# Mutating a helical minibinder against an FMN reductase-like protein

The surface covered by this binder had three main parts: an acidic loop, an arginine-bearing strand leading into a stretch of alanine and proline, and a largely nonpolar helix face running into the C-terminal tail. It belonged to the target, an NADPH-dependent FMN reductase-like domain-containing protein from Actinomycetes.

Target sequence, possibly one domain of the full protein: MARLLLVHHSPSATTTALTDAVLGGARDDAIEGVEVHVRPALEATAEEVLAADAVLLGTSANFGYMSGALKHFFDRTFLDIGGGLGTDGGATGGHESTRTIPYGLYVHGRYDLTGAVRSVESIVSALPWRRAAPVLEVLGDLGPTALEQAHELGATLAALVSPGG

Starting minibinder, 82 residues: SEERLRRLAQILLDLMEWAVRENPQLLKYLSNKYERVLAELARYNPSAARDFQRRYERLLREAERKAREAARRSGRGGRRRR

Folding the sequences together gives this model.
């Protein structure tokens, strides 16, 4: 049974709808053998991250940054989940590894999402994580296309870690 | 069921189309997974599995062509370092 962890901050009806759509995709019945665990960013633990086969991150974009809640998650867990300040790869030993944790990201904001995306990517570039899907950027109101893309993002990460085949 | 396997094959193919340019290391992993999904699909619908196989082969040819074009542009811009 593969584990997919969603760490999210969904402070509004819009971000909640996005999170629900991502979960709908991650739990799509075409995909078997995946347990989906959902944690608000303020509650997610390093142990849950280390137990996960893939991670999905959700945040609002405020003032050119990720949400404070998601930043707090990284501040609390960074070193424990393999974050290092080394320049040679894996944080826990500098050992080359063929295994990285795939991750996906969705961001909602009203003005400019590039800073939020960049701030997340800056942190995760120092983790043994690798982006496994296009970043979902939703600017403004939530339309059917964005909900469909959110479903696809969830399904993509679940399909990637599914033990089928 | 066949429907589930077809949906899963399509999800993986779409991800590989993205990975060709954005995450080549993921492409190898996805290709192995895709082959297993297609083998299972072939037990239900060999024609569909062959169609997905042809689409995958086209993807690989396009990826190889783009990689060769990028190498030519890089080599044309300067001498190789050895």
């Amino acid at each position: 049974m593969a584990r997919l962890l969603l760490v999210h901050h969904s402070p509004s009806a819009t971000t909640t709808a996005l999170t629900d759509a991502v979960l709908g995709g991650a739990r799509d019945d075409a995909i078997e053998g995946v347990e989906v665990h959902v944690r608000p960013a303020l509650e997610a633990t390093a142990e849950e991250v280390l137990a996960a086969d893939a991670v999905l991150l959700g945040t609002s974009a405020n003032f050119g940054y990720m949400s404070g809640a998601l930043k707090h998650f990284f501040d609390r867990t960074f070193l424990d989940i393999g974050g290092g300040l080394g320049t040679d790869g894996g944080a826990t030993g500098g050992h080359e590894s063929t295994r990285t944790i795939p991750y996906g990201l969705y961001v909602h904001g009203r003005y400019d999402l590039t800073g939020a995306v960049r701030s997340v990517e800056s942190i995760v570039s120092a983790l043994p994580w690798r982006r496994a899907a296009p970043v979902l950027e939703v600017l403004g109101d939530l339309g059917p296309t964005a909900l469909e893309q959110a479903h696809e993002l969830g399904a993509t990460l679940a399909a990637l870690v599914s033990p089928g085949g | 069921s066949e429907e589930r396997l077809r949906r899963l094959a399509q999800i993986l193919l779409d991800l590989m189309e993205w990975a060709v340019r954005e995450n080549p290391q993921l492409l190898k992993y996805l290709s192995n997974k895709y082959e297993r999904v297609l083998a299972e699909l072939a037990r239900y619908n060999p024609s569909a599995a062959r169609d997905f196989q042809r689409r995958y082969e086209r993807l690989l040819r396009e990826a190889e062509r783009k990689a060769r074009e990028a190498a030519r542009r890089s080599g044309r811009g300067g001498r190789r370092r050895r």

The binder's first helix set R4 and R7 against the acidic loop and laid W18 across target residues R131 to P134. Its connecting loop met target R130, and its second helix ran past target L160 to the tail.

All structures and outcomes here came from computation, and none from experiment. Each trial mutated the incumbent, the best design up to that point, and was compared with it.

## Trial 1: R4→E and L26→P

Binder R4 lay against target A30 and formed a salt bridge with target E32, while binder L26 touched target A132 and L160. With both mutated, the modelled interaction became much weaker, and the starting design stayed. The variant could not be placed reliably. Glutamate may have been repelled by the acidic loop, and proline may have distorted the second helix, but the effects were not separated.

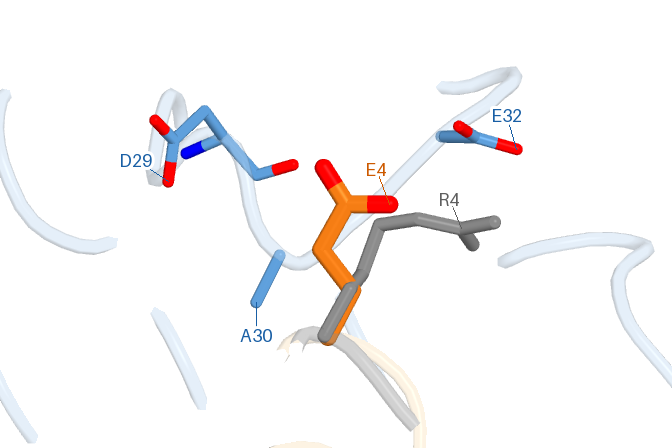
R4→E laid onto the earlier design's pose near target D29, A30 and E32, with the old side chain gray, the new one orange and target residues blue. In every panel, a dashed line is a polar contact in that particular model; the text follows the consensus of the predictions, so the two can differ.

## Trial 2: W18→Q and Y34→F

Binder W18 covered target R131, A132, A133 and P134, whereas Y34, on the second helix, had no steady contact. The pair greatly weakened the modelled interaction and was discarded. No dependable binding geometry emerged. Losing the tryptophan was the likelier cause, since glutamine cannot offer the broad, flat surface of an indole ring.

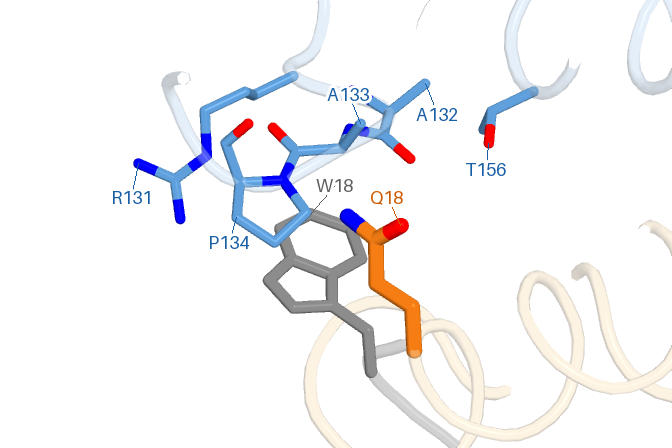
W18→Q beside target R131, A132, A133, P134 and T156.

## Trial 3: R4→E, A9→V, W18→Q and K33→E

Binder R4 paired with target E32, W18 covered the alanine and proline stretch, and K33 hydrogen-bonded to the backbone of target S162 and G164. A9, on the first helix, had no regular partner. The modelled interaction came out far weaker, leaving the incumbent in place. With the pose uncertain, no single mutation could be blamed, although removing contacts from three parts of the site plausibly left too little to orient the binder.

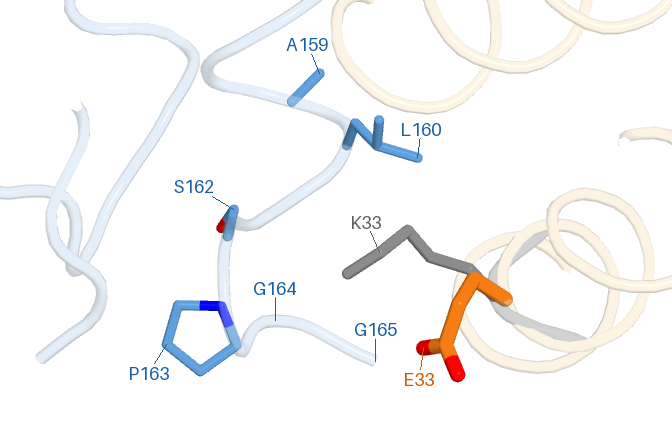
K33→E laid onto the earlier design's pose near target A159, L160 and S162 to G165.

## Trial 4: D14→N, N23→Q, Q25→E and L26→F

On the first helix, binder D14 sat near the like charge of target E152. Loop residue N23 hydrogen-bonded to target R130 and the R131 backbone. On the second helix, Q25 also bonded to target R130, and L26 touched target A132 and L160. Together the mutations strengthened the modelled interaction, and this variant became the incumbent.

N14 only grazed target E152, Q23 kept the backbone bond, E25 formed a salt bridge with target R130, and F26 rested on target R130 and A132. Binder V37 also reached target G165. Relief of charge repulsion and altered packing around the arginine could both have helped, but the gain belonged to the set.

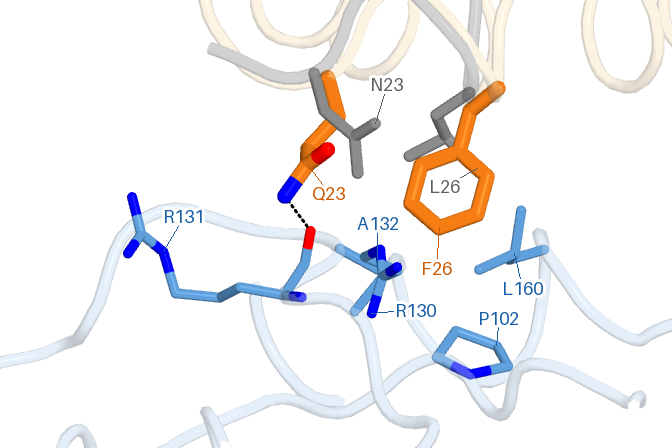
L26→F and N23→Q among target P102, R130, R131, A132 and L160.

## Trial 5: E25→R

Binder E25 held the new salt bridge to target R130. Reversing its charge made the modelled interaction weaker, so glutamate stayed. R25 put a positive charge beside the target's arginine, and repulsion between them was the likely cost.

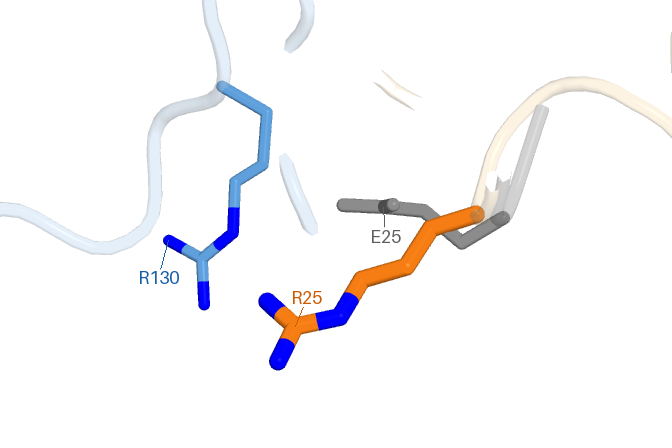
E25→R next to target R130.

## Trial 6: R4→Q and I11→V

Binder R4 touched target D29, bonded to the A30 backbone and paired with E32. Further along the first helix, I11 rested on target A155. A much weaker modelled interaction followed, and neither mutation was kept. There was no trustworthy pose to inspect. The shorter valine may have left a gap over A155, or glutamine may have suited the acidic loop poorly.

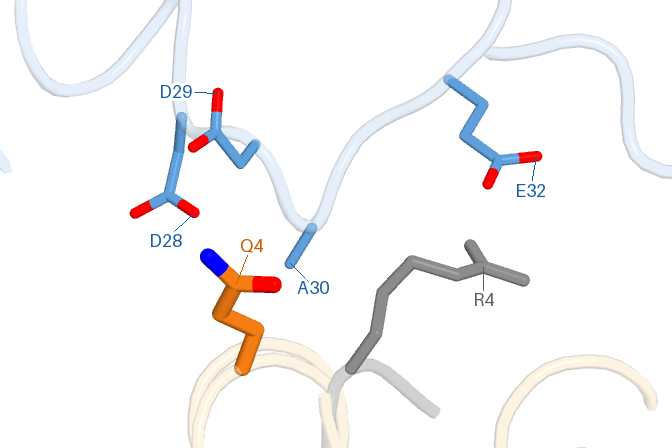
R4→Q near target D28, D29, A30 and E32.

## Trial 7: Y29→T

Binder Y29, on the second helix, leaned on target L160 and hydrogen-bonded to its backbone. With threonine there, the modelled interaction grew stronger, and the mutation was carried forward.

T29 itself hardly reached L160, but its neighbours gained contacts. Binder F26 now touched target P102 and L160, and binder K33 bonded to the L160 backbone. Removing the bulky ring probably let the helix settle differently, a reminder to look beyond the mutated residue.

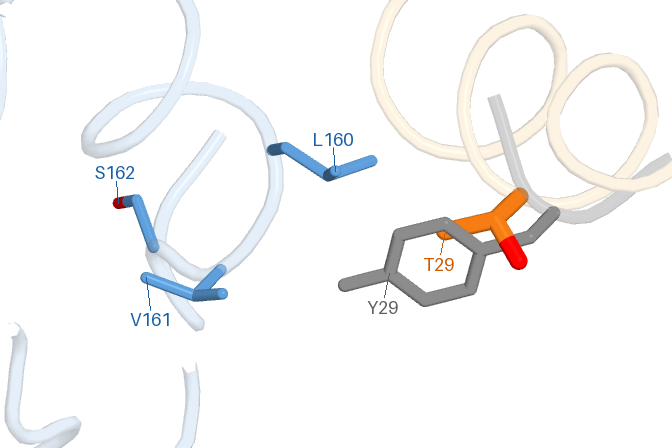
Y29→T beside target L160, V161 and S162.

## Trial 8: L15→A

Binder L15, on the first helix, sat against target T156. Trimming it to alanine gave a stronger modelled interaction and a new incumbent.

A15 still touched T156, while binder I11 gained target I31 and binder N14 settled against target E152. The bond from binder K33 to the target L160 backbone was lost. A methyl group apparently sufficed here and may have allowed a closer fit between the helices.

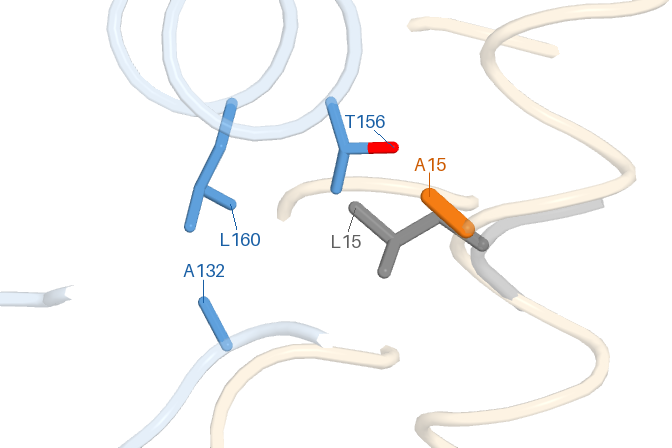
L15→A near target A132, T156 and L160.

## Trial 9: K33→Y

Binder K33 lay along target A159 and L160 and bonded to the S162 backbone. Tyrosine left the modelled interaction about the same, and lysine was retained. Y33 touched target A159, S162, G164 and G165, with a hydrogen bond to S162. It seemed to trade contact with L160 for contact of similar value with the tail.

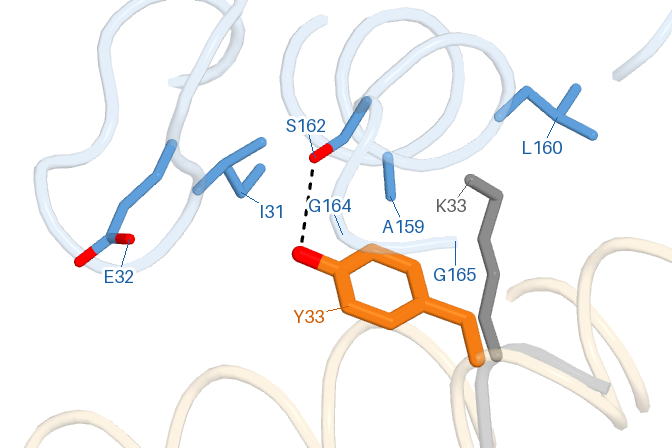
K33→Y with target A159, L160, S162, G164 and G165 among the surrounding residues.

## Trial 10: I11→F, N14→Y, A15→R and F26→Y

Binder I11 touched target I31 and A155, N14 hydrogen-bonded to target E152, and A15 met target T156. F26 sat among target T100, P102, R130, A132 and L160. The modelled interaction weakened sharply, and the set was dropped.

No reliable pose was found. Every replacement was larger, so crowding was a reasonable explanation, particularly with arginine at position 15, where a smaller residue had helped. None was tested alone.

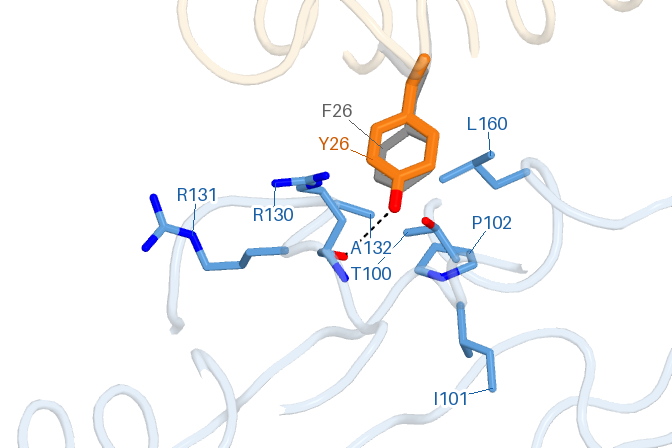
F26→Y among target T100 to P102, R130 to A132, and L160.

## Trial 11: Q23→W

In the binder's loop, Q23 touched target R130 and hydrogen-bonded to the R131 backbone. The modelled interaction was weaker with tryptophan, so the incumbent stood. W23 lay against target T100 and R130 but lacked the backbone bond. The extra ring surface probably did not repay the loss of a well-placed amide.

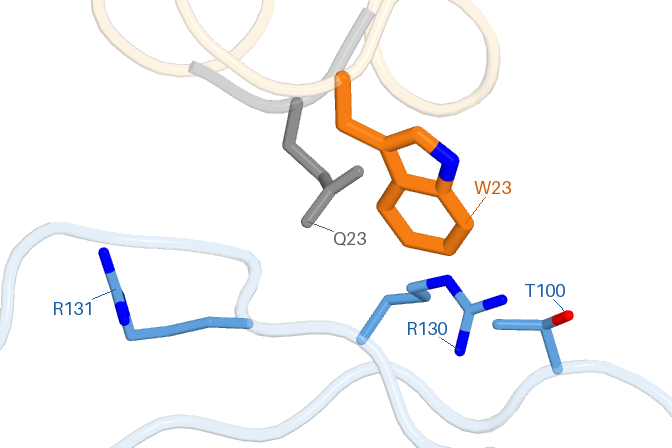
Q23→W near target T100, R130 and R131.

## Trial 12: R4→K and K66→R

In this incumbent, binder R4 bonded to the backbone of target A30 and G165 and paired with target E32. K66, on the third helix, had no lasting target contact. These charge-preserving mutations made the modelled interaction stronger, and both were adopted.

K4 simply rested on target D29 and A30, and R66 still had no steady partner. Binder I11 lost target I31, and binder A15 lost target T156. The contacts did not explain the gain, though they showed that the E32 salt bridge was dispensable.

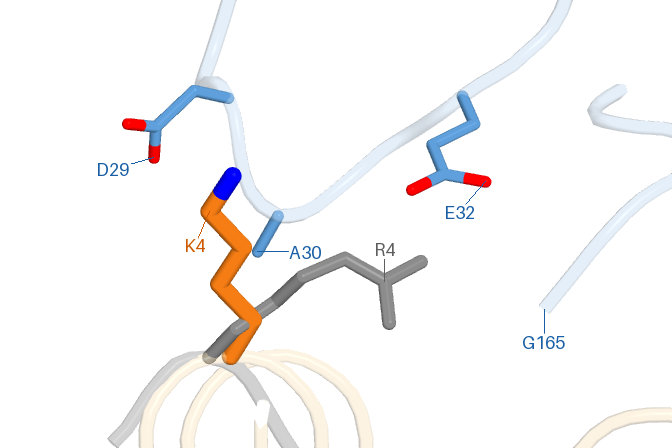
R4→K beside target D29, A30, E32 and G165.

## Trial 13: E25→Q

Binder E25 both lay against target R130 and paired with its charge. Substituting the neutral amide made no appreciable difference to the modelled interaction, and E25 stayed. Q25 still touched R130 without a salt bridge, suggesting that the bridge added little, perhaps because pairing charges also costs them some hydration.

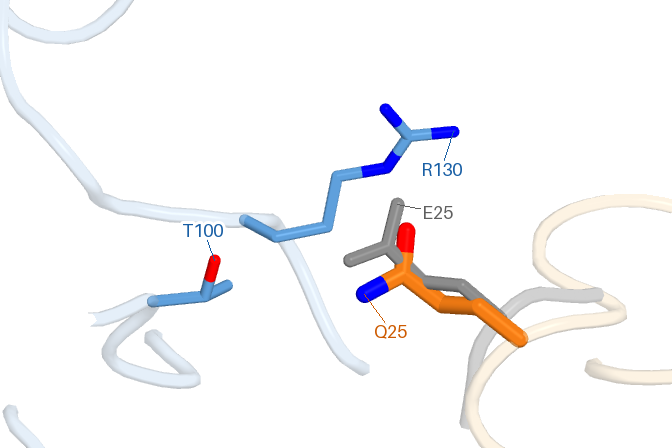
E25→Q near target T100 and R130.

## Trial 14: E25→N

The same glutamate, paired with target R130, was changed to a shorter amide. The modelled interaction held roughly steady, and the incumbent was kept. N25 only brushed R130. Read with the glutamine and arginine variants, this implied that avoiding a positive charge mattered more here than making close contact.

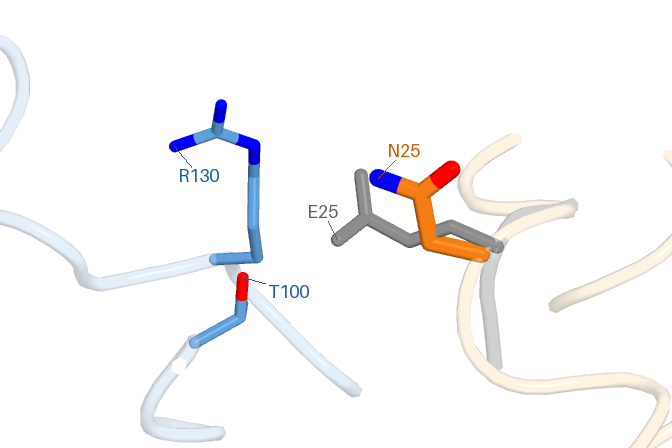
E25→N near target T100 and R130.

## Trial 15: L12→M

Binder L12, on the first helix, made only glancing contact with target A159. Methionine produced a modelled interaction of similar strength and was not adopted. M12 settled onto A159 while binder K33 lost its contact there, so one side chain may merely have replaced another.

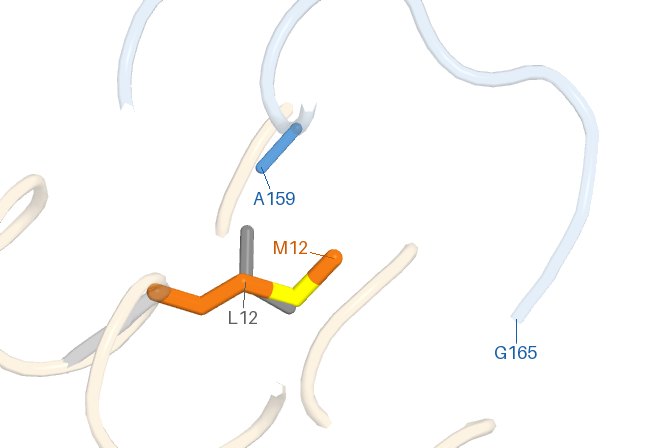
L12→M beside target A159 and G165.

## Trial 16: Q23→N and F26→D

Binder Q23 touched target R130 and bonded to the R131 backbone, while F26 contacted target P102, R130, A132 and L160. Little changed in the strength of the modelled interaction, and the incumbent remained.

N23 preserved the loop's contacts. D26 touched target L160 and took over the R130 salt bridge from binder E25. Binder W18 and K33 gained hydrogen bonds to the backbone of target R131 and A159, respectively, while binder T29 lost target L160. New polar contacts may have offset the missing ring.

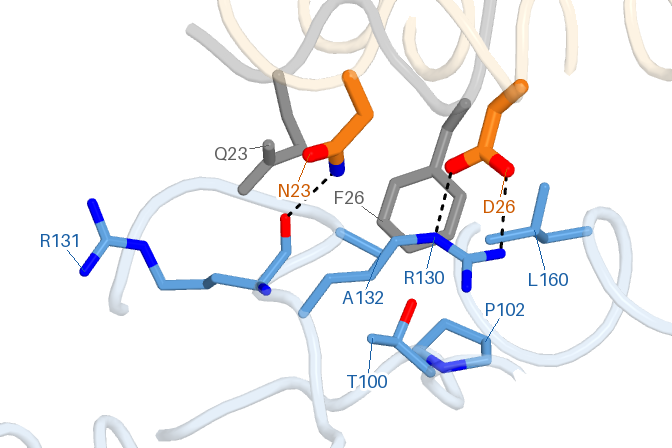
F26→D and Q23→N among target T100, P102, R130, R131, A132 and L160.

## Trial 17: K4→Y

Binder K4 rested on target D29 and A30. With tyrosine, the modelled interaction was essentially unchanged, so lysine stayed. Y4 touched the same residues, although binder R7 lost its salt bridge to target D29. Position 4 apparently did not need a positive charge if its side chain could lie along the loop.

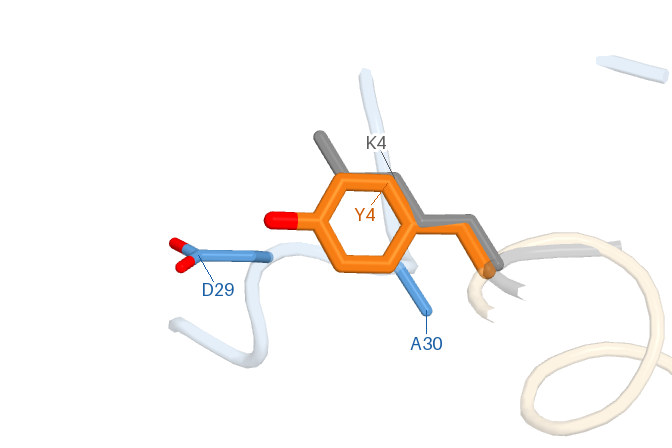
K4→Y next to target D29 and A30.

## The resulting design

The best design came from trial 12, and its modelled interaction was much stronger than that of the start. It carried R4→K, D14→N, L15→A, N23→Q, Q25→E, L26→F, Y29→T and K66→R, and its interface was predicted with confidence.

Final sequence: SEEKLRRLAQILLNAMEWAVREQPEFLKTLSNKYERVLAELARYNPSAARDFQRRYERLLREAERRAREAARRSGRGGRRRR

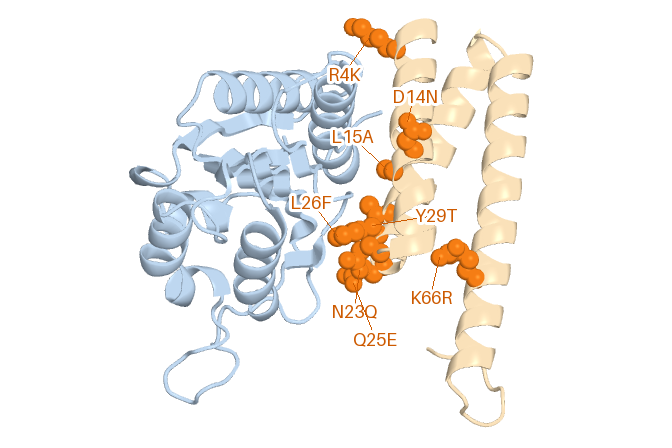
The whole final complex, with the target pale blue, the binder pale orange and side chains that differ from the start as orange spheres.

## What this target wanted from a binder

Along the binder's first helix, the predictions favored tryptophan at 18 over target R131 to P134 and isoleucine at 11 on target A155, although both were only replaced alongside other mutations. Alanine was preferred to leucine at 15, and a neutral amide at 14, facing target E152, belonged to a favorable set. At the acidic loop, binder R7 paired with target D28 and D29 but was never varied, while lysine and tyrosine served equally at 4.

Around target R130, the predictions favored an amide at binder position 23 that could reach the target R131 backbone, and an acidic or neutral polar residue at 25. Phenylalanine at 26 spanned the strand and target L160, though aspartate did about as well when accompanied by N23. Further along, threonine was preferred to tyrosine at 29, and either lysine or tyrosine at 33 could engage the target's tail.

The models argued against a positive charge at 25, tryptophan at 23 and enlarging several interface residues at once. Proline at 26 and glutamate at 4 or 33 were also suspect, but appeared only in combinations. Overall, predicted binding benefited more from trimming side chains at 15 and 29, where neighbours then gained contacts, than from any single mutation that added bulk.